# Fitting a nanobody to a coral suppressor of cytokine signaling 2

A surface that mixes hydrocarbon, charge and exposed backbone poses a chemical problem: a binder must cover the nonpolar patches while supplying partners for the polar groups it takes away from water. The site studied here is such a surface, built from helices, strands and loops of suppressor of cytokine signaling 2 from stony corals (Scleractinia). The binder is a nanobody with three recognition loops, CDR1 to CDR3. All structures are models, and every effect on binding is a prediction drawn from them, with nothing measured.

Target sequence, possibly one domain of the protein: MSTKPSQSSLQRGSYLDKVLETLKTSGFYWGTLNANQSKALLIKKKPGSFLIRASSDPKHLFTLSLRTELGVTNIRIVMCDGKFSLDQNNGTSAHAGGNQQGSPKFDCVVKLVFYYILLSKRRNNRQKSSYAGTRDKVAHLSLTSPLYKEVSSLKHLCRRTLNRQLIGESVHRLPVPSKLKVYLRSYQYPV

Starting nanobody: QVQLVESGGGLVQPGGSLRLSCAASGFTIKDNNMSWVRQAPGEGFEWVSSIDTEGVTSDGDSAKGRFTTSRDDAKNTLYLQMSNLQPEDTGVYYCATLELLSGGLLRRSWGQGTQVTVSS

Computed backbone of the complex, before any changes:
Amino acid sequence: MSTKPSQSSLQRGSYLDKVLETLKTSGFYWGTLNANQSKALLIKKKPGSFLIRASSDPKHLFTLSLRTELGVTNIRIVMCDGKFSLDQNNGTSAHAGGNQQGSPKFDCVVKLVFYYILLSKRRNNRQKSSYAGTRDKVAHLSLTSPLYKEVSSLKHLCRRTLNRQLIGESVHRLPVPSKLKVYLRSYQYPV
Amino acid sequence: QVQLVESGGGLVQPGGSLRLSCAASGFTIKDNNMSWVRQAPGEGFEWVSSIDTEGVTSDGDSAKGRFTTSRDDAKNTLYLQMSNLQPEDTGVYYCATLELLSGGLLRRSWGQGTQVTVSS
């Protein structure tokens, strides 16, 4: 009896499968791409370009690799209690004692990515920020352009475009056939 | 508290070499993205090179092929080996770190810099 998986272990396994499926559908999950390969791809791109890959560190499932004005930065994605967040205490001990809150937590890695894309857009629209040419101490994390591994199907490209137009509206209220509603519900991100 | 102290600058003739050091305290450089940045007289800041938490380096256009960034985790020290220096490389060289904060913010911490002067 005690050797059987618990119901929450089974649910967690199914949950992780769905997280990975959604991440693969995004088109910006690069699987086992290593740090050197991700840098080679991203260093050629504009700042704000990014991808998600499997972490080289066995303690973490995923890494966000991001092109900044100062090169390519790798940020680990930590999982705690089935939720994902960016690792905000990346090696600095000086700031751990001042803050009791961690990064925002999400039940999906694509949702996490989209949150930071939106945050970047809002802050860029209201406040100019430049790493090059200034000595600013604090600037925004800029996530703007996913690096897609493959050209997505036309159907998925249309889904992304439609999701952009929905702006938080429910899919079930759309005047479209039921089959299309099911397809749209399976991935509700504009990225 | 985070402190970064650059050293190793000086006066050198064109074609010469210098090795810059950046001693870090208050954090572990292995666990942070580290960069070298320079400022020529009367100019803005220019990214020179970076090394990430996985030890992977990247170079800016001006550094490509001539400068090598490395670190010694045991000494908590970042290095920039510069070769074939030219007058255009004259400036103050800073080491910098990037830290992710709440709210999607990156804090940059800089040292005081070390002067590099290349003249004939």
């Amino acid at each position: 009896m005690s050797t059987k998986p618990s119901q929450s272990s089974l649910q967690r396994g199914s949950y992780l499968d769905k997280v990975l499926e959604t991440l693969k559908t995004s088109g910006f999950y690069w699987g086992t791409l290593n740090a050197n390969q991700s840098k080679a791809l991203l260093i050629k791109k504009k700042p704000g370009s990014f991808l998600i890959r499997a972490s080289s560190d066995p303690k973490h499932l995923f890494t966000l690799s991001l092109r900044t004005e100062l090169g390519v930065t790798n940020i680990r994605i930590v999982m705690c209690d089935g939720k994902f967040s960016l690792d905000q205490n990346n090696g600095t001990s000086a700031h751990a004692g001042g803050n009791q809150q961690g990064s925002p937590k999400f039940d999906c890695v694509v949702k996490l990515v989209f949150y930071y894309i939106l945050l970047s857009k809002r802050r860029n629209n209201r406040q100019k920020s430049s790493y090059a040419g200034t000595r600013d101490k604090v600037a925004h994390l800029s996530l703007t352009s996913p690096l897609y591994k493959e050209v997505s199907s036309l159907k998925h490209l249309c889904r992304r475009t439609l999701n952009r137009q929905l702006i938080g509206e429910s899919v079930h209220r759309l005047p479209v056939p039921s089959k299309l509603k099911v397809y749209l519900r399976s991935y509700q991100y504009p990225v | 508290q985070v402190q970064l102290v650059e050293s190793g600058g000086g006066l050198v003739q064109p074609g010469g070499s210098l090795r810059l050091s950046c001693a870090a305290s208050g954090f572990t450089i292995k666990d942070n993205n580290m960069s070298w940045v320079r400022q020529a007289p009367g100019e803005g800041f220019e990214w020179v090179s970076s090394i990430d938490t996985e030890g992977v380096t990247s170079d800016g256009d001006s550094a490509k092929g001539r400068f090598t960034t490395s670190r010694d985790d045991a000494k908590n020290t970042l290095y920039l080996q510069m070769s074939n220096l030219q007058p255009e490389d004259t400036g103050v060289y800073y080491c910098a770190t990037l830290e992710l904060l709440s709210g999607g913010l990156l804090r940059r911490s800089w040292g005081q810099g070390t002067q590099v002067t290349v003249s004939s």

Residues are numbered sequentially along each chain, not by an antibody scheme. Each trial makes one mutation in the parent sequence, the best design up to that point, and is compared with it.

## Trial 1: L to M at position 101

Binder L101, in CDR3, only grazes target Q88. With methionine in its place, the calculation shows no real preference, and the parent sequence stays. M101 finds no lasting contact, so the exchange of one flexible nonpolar group for another probably has little at stake.

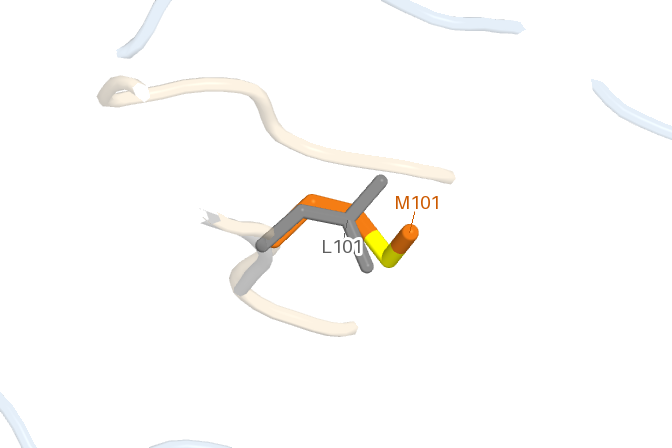
L to M at position 101, with the old side chain gray and the new one orange; target residues, blue in the close-ups, are too distant to appear here. Dashes in these pictures mark polar contacts in a single prediction; the text counts only contacts that most of the models share.

## Trial 2: F to T at position 27

In CDR1, F27 brushes target G91 and T92. Threonine is favored by the calculation and enters the parent sequence. T27 has no persistent target contact. Elsewhere, binder S102 settles against target G102, while several contacts lapse, including that of binder L98 with target L70. These changes do not readily explain the gain, which may be indirect.

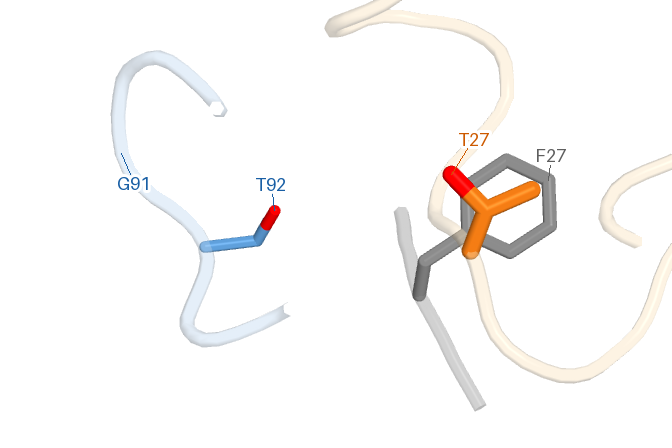
F to T at position 27, beside target G91 and T92.

## Trial 3: V to N at position 56

V56 of CDR2 rests against target A35, N36 and K39. Asparagine leaves the prediction essentially level and is not adopted. N56 barely reaches N36 and K39, and neighboring binder E54 loses its salt bridge to target R53. New packing by binder A96 and L98 on target L70 may compensate.

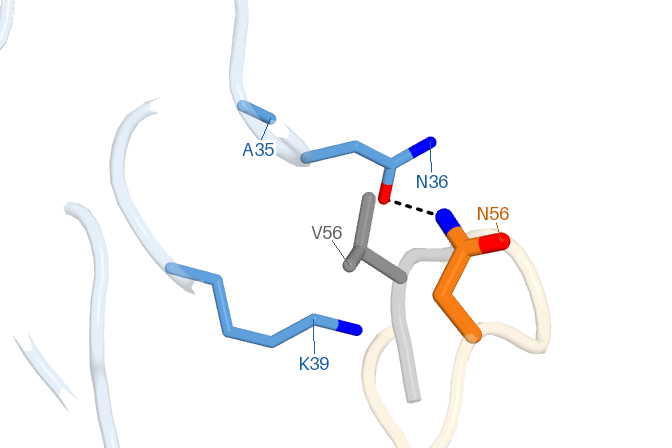
V to N at position 56, with target A35, N36 and K39.

## Trial 4: G to R at position 104

The backbone of G104, in CDR3, forms a hydrogen bond with the backbone of target L141. The calculation strongly disfavors arginine, and glycine stays. No reliable binding arrangement emerges, so the new contacts cannot be read. One possibility is that a long, charged side chain cannot fit where the two backbones meet.

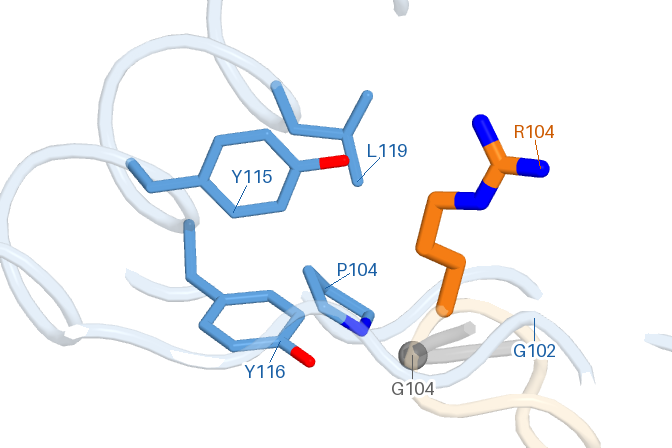
G to R at position 104, with target G102, P104, Y115, Y116 and L119.

## Trial 5: L to H at position 101

Binder L101 still lies at the fringe of target Q88. Histidine is disfavored, and the parent sequence keeps leucine. H101 only skims target Q88 and N90, and binder S102 leaves target G102. Since methionine is tolerated, the stiffer, more polar ring may disturb the loop without earning a firm contact.

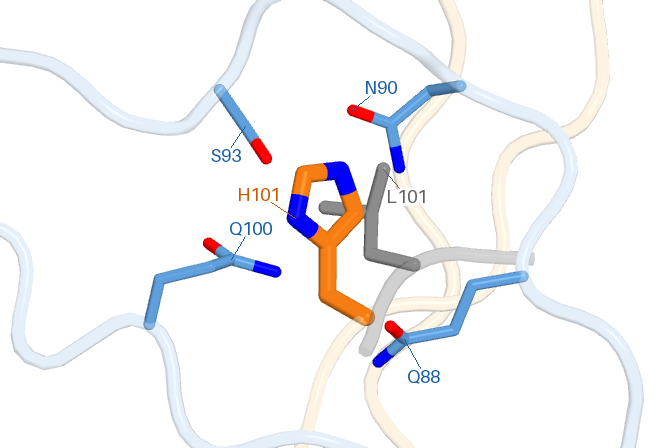
L to H at position 101, near target Q88, N90, S93 and Q100.

## Trial 6: E to H at position 54

E54 in CDR2 forms a salt bridge with target R53, hydrogen-bonds to target S56 and lies against target A35. The calculation disfavors histidine, so glutamate remains. H54 gives up these interactions for a marginal approach to target R76. A carboxylate probably suits this arginine-bearing patch better, although trial 3 shows that the salt bridge can lapse without a net penalty.

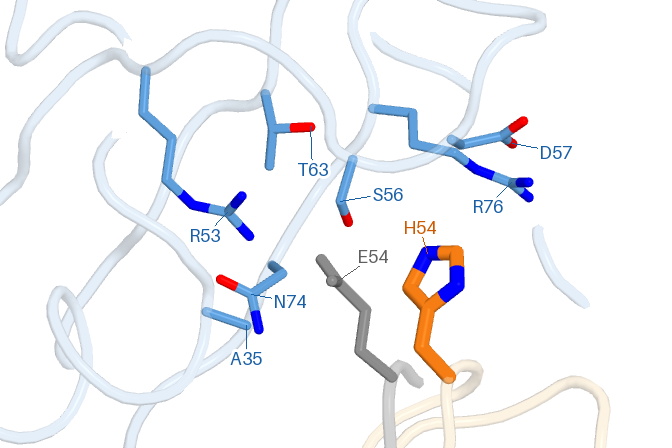
E to H at position 54, among target residues including A35, R53, S56 and R76.

## Trial 7: S to Q at position 35

Binder S35, at the end of CDR1, sits against target L70 and hydrogen-bonds to its backbone. Glutamine is neither favored nor disfavored, leaving the parent sequence as it is. Q35 preserves the hydrogen bond but not the packing. Binder N33 and E54 lose contacts while the CDR3 backbone gains hydrogen bonds to target R123, plausibly an even trade.

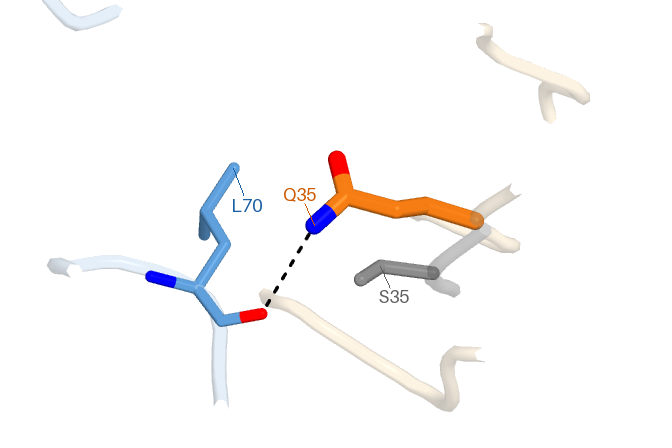
S to Q at position 35, next to target L70.

## Trial 8: S to R at position 35

The same serine, with its hold on target L70, now becomes arginine. This mutation is disfavored by the calculation and set aside. R35 retains both the packing and the backbone hydrogen bond, and adds a hydrogen bond to target T73, so its contacts do not explain the loss. Given the tolerance for neutral glutamine, the cost may lie in burying a bulky positive group.

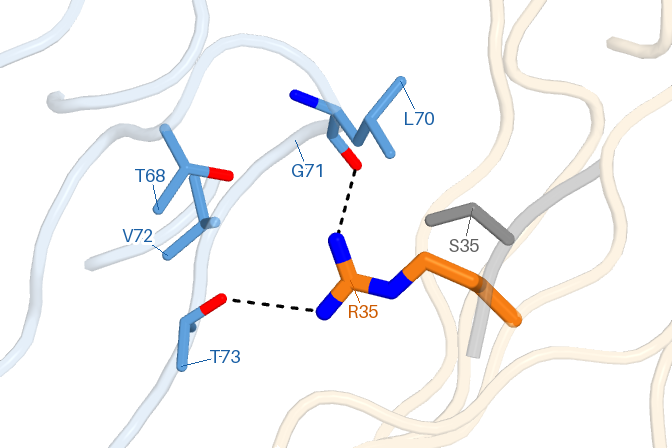
S to R at position 35, with target T68, L70, G71, V72 and T73.

## Trial 9: V to T at position 56

Threonine has nearly the shape of V56, which lies on target A35, N36 and K39. The calculation rates the two about equally, and valine is retained. T56 packs against N36 and K39 and hydrogen-bonds to N36. As with asparagine, binder E54 loses its contacts while A96 and L98 gain packing on target L70, so gains and losses seem to cancel again.

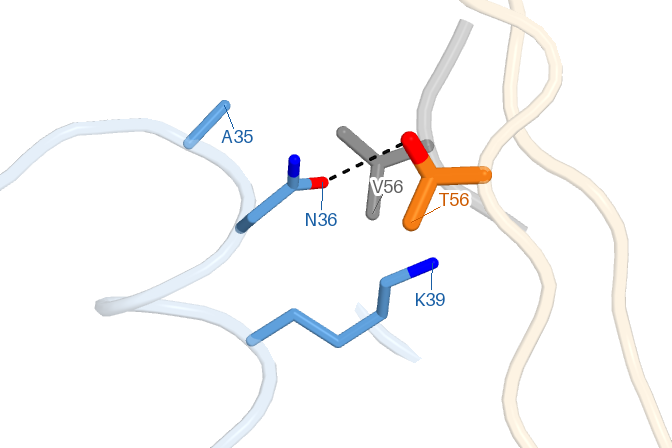
V to T at position 56, with target A35, N36 and K39.

## Trial 10: L to T at position 105

L105 of CDR3 covers target V138 and H140. Threonine is disfavored, and leucine stays. T105 makes only glancing contact with these residues and with target R123 and A139, and binder R107 also slips off V138. The shorter, more polar side chain probably leaves this strand surface poorly covered.

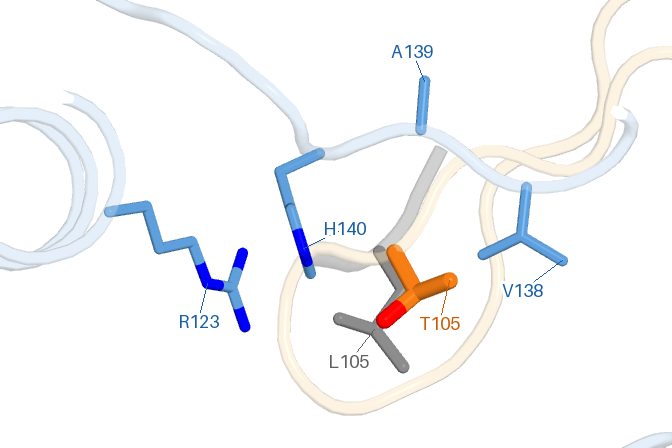
L to T at position 105, facing target R123, V138, A139 and H140.

## Trial 11: L to H at position 100

In CDR3, L100 leans on target L86. The calculation strongly favors histidine, which joins T27 in the parent sequence. The nanobody shifts on the target, and H100 packs against target I75 and L86 while hydrogen-bonding to the L86 backbone and to Q88. Binder S102 and G103 gain hydrogen bonds to the backbone of target Q88 and L86, respectively, and L101 reaches target V138.

Histidine offers a flat face for packing and ring nitrogens for hydrogen bonding. That combination likely suits a spot where hydrocarbon and polar groups adjoin, though the repositioned loop may supply part of the gain.

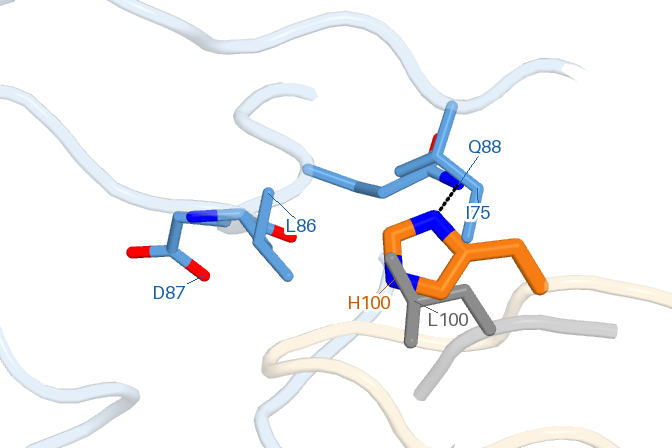
L to H at position 100, with target I75, L86, D87 and Q88.

## Trial 12: D to N at position 52

D52 in CDR2 hydrogen-bonds to target N74. Its neutral counterpart, asparagine, is disfavored by the calculation and is not carried forward. N52 only brushes target V72 and N74. Binder E54 takes up a hydrogen bond to N74, but H100 loses its packing on target L86 and a hydrogen bond to Q88. The carboxylate may be the better acceptor here, steadying the whole arrangement.

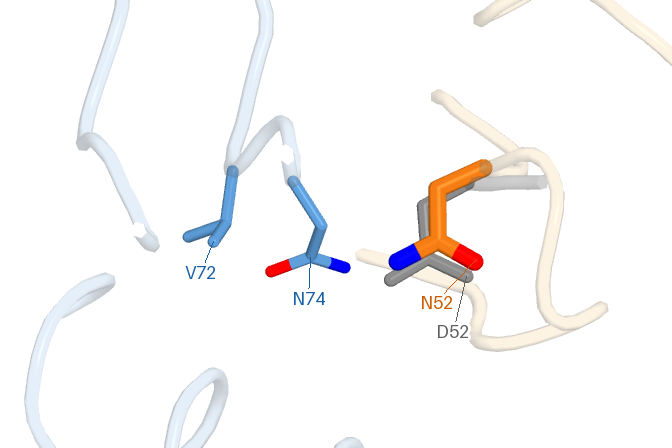
D to N at position 52, beside target V72 and N74.

## Trial 13: N to L at position 33

N33 of CDR1 lies against target T73 and hydrogen-bonds to it. Leucine is favored and becomes part of the parent sequence. L33 spreads across target L70, G71, V72 and T73. The wider nonpolar contact apparently outweighs both the surrendered hydrogen bond and the loss of another, from binder S50 to the L70 backbone.

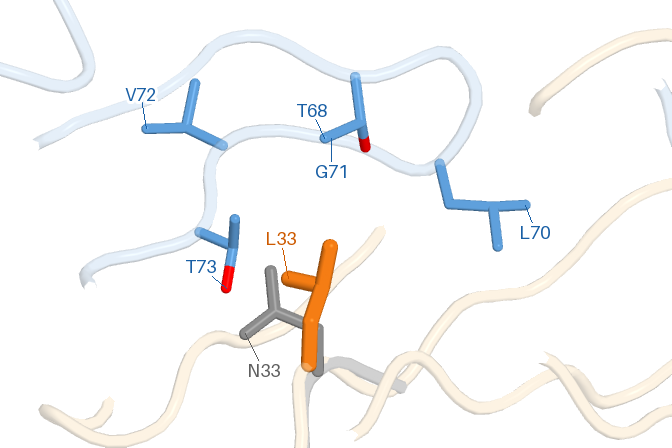
N to L at position 33, against target T68, L70, G71, V72 and T73.

## Trial 14: T to V at position 97

At the base of CDR3, T97 scarcely meets target L70. Valine makes no appreciable difference to the calculation, so threonine stays. V97 has no sustained target contact, and binder R108 comes near the like charge of target K137 without evident cost. A shape-preserving swap away from the contact surface probably changes little.

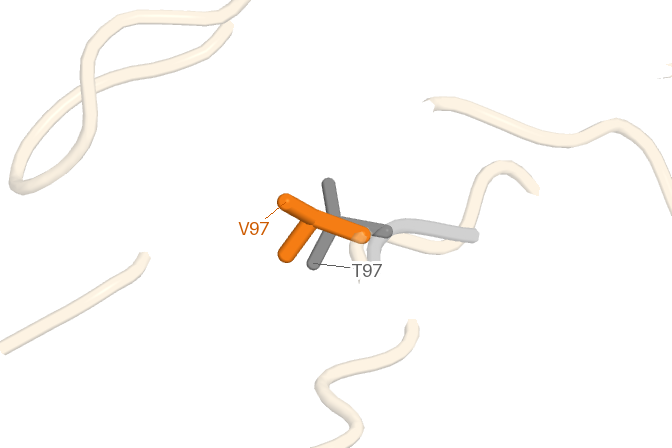
T to V at position 97, with no target residue near enough to be drawn.

## Trial 15: G to T at position 104

Binder G104 still pairs with the backbone of target L141. Threonine is strongly disfavored and is discarded. T104 keeps that pairing, packs against target Y116 and L141, and hydrogen-bonds to target H140, but binder G103 loses its backbone hydrogen bond to Y116. Despite the added contacts, a branched side chain may strain a loop shape that glycine adopts easily.

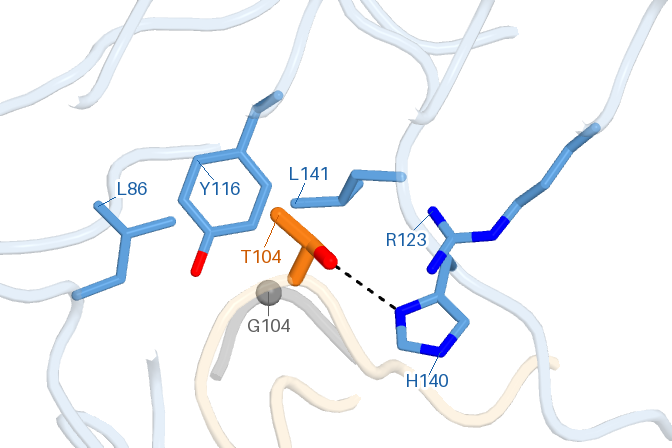
G to T at position 104, with target L86, Y116, R123, H140 and L141.

## Trial 16: L to F at position 33

Binder L33 spans target L70 through T73. The calculation disfavors phenylalanine by a wide margin, and leucine is kept. F33 touches the same residues, so the contacts alone offer no explanation. The larger, rigid ring may crowd a space that leucine fills comfortably.

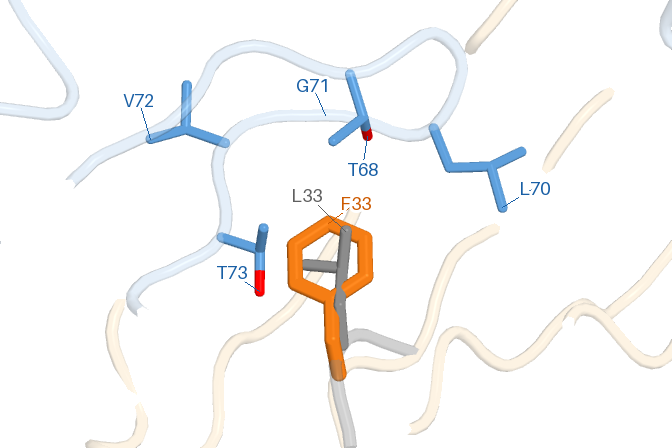
L to F at position 33, against target T68, L70, G71, V72 and T73.

## Trial 17: G to V at position 104

Valine places a branched, nonpolar side chain where G104 meets the backbone of target L141. It is strongly disfavored by the calculation, leaving the parent sequence unchanged. V104 retains the backbone bond and packs against target Y116 and H140, but binder G103 loses its hydrogen bond to Y116 and L98 leaves target T73. With charged, polar and nonpolar replacements all faring poorly, the position probably needs glycine's small size or backbone freedom.

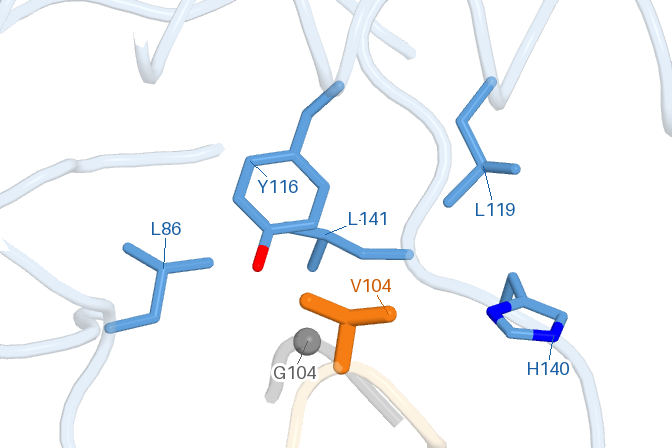
G to V at position 104, with target L86, Y116, L119, H140 and L141.

## The resulting design

The best design carries F to T at position 27, N to L at position 33 and L to H at position 100. The calculation strongly favors it over the starting nanobody and models its interface with confidence.

Final nanobody: QVQLVESGGGLVQPGGSLRLSCAASGTTIKDNLMSWVRQAPGEGFEWVSSIDTEGVTSDGDSAKGRFTTSRDDAKNTLYLQMSNLQPEDTGVYYCATLEHLSGGLLRRSWGQGTQVTVSS

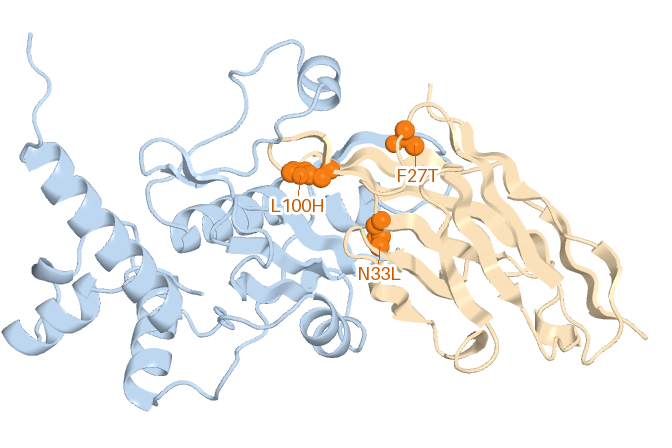
The whole final complex, with the target pale blue, the binder pale orange and the side chains that differ from the start as orange spheres.

## What the target asks of a binder

The predictions favor nonpolar cover over target L70 to T73, provided by leucine at binder position 33 alongside W47, A96 and L98, which are not varied here. At position 100 they favor histidine, which both packs and hydrogen-bonds around target I75, L86 and Q88. In the model, binder G104, L106 and R108 pair backbone to backbone with target L141, A139 and K137; along this stretch, glycine is preferred at 104 and leucine at 105.

In CDR2, the predictions favor acidic side chains at 52 and 54, facing target N74 and R53. Outside the main contacts, threonine is preferred to phenylalanine at 27. Positions 56 and 97 tolerate the modest changes tried, as do 35 with glutamine and 101 with methionine.

The mutations predicted to cost most are the replacements of glycine at 104 and phenylalanine at 33. Arginine at 35, histidine at 101, threonine at 105 and the neutral replacements at 52 and 54 are also disfavored. Added contacts count for little in these predictions when the side chain making them appears not to fit.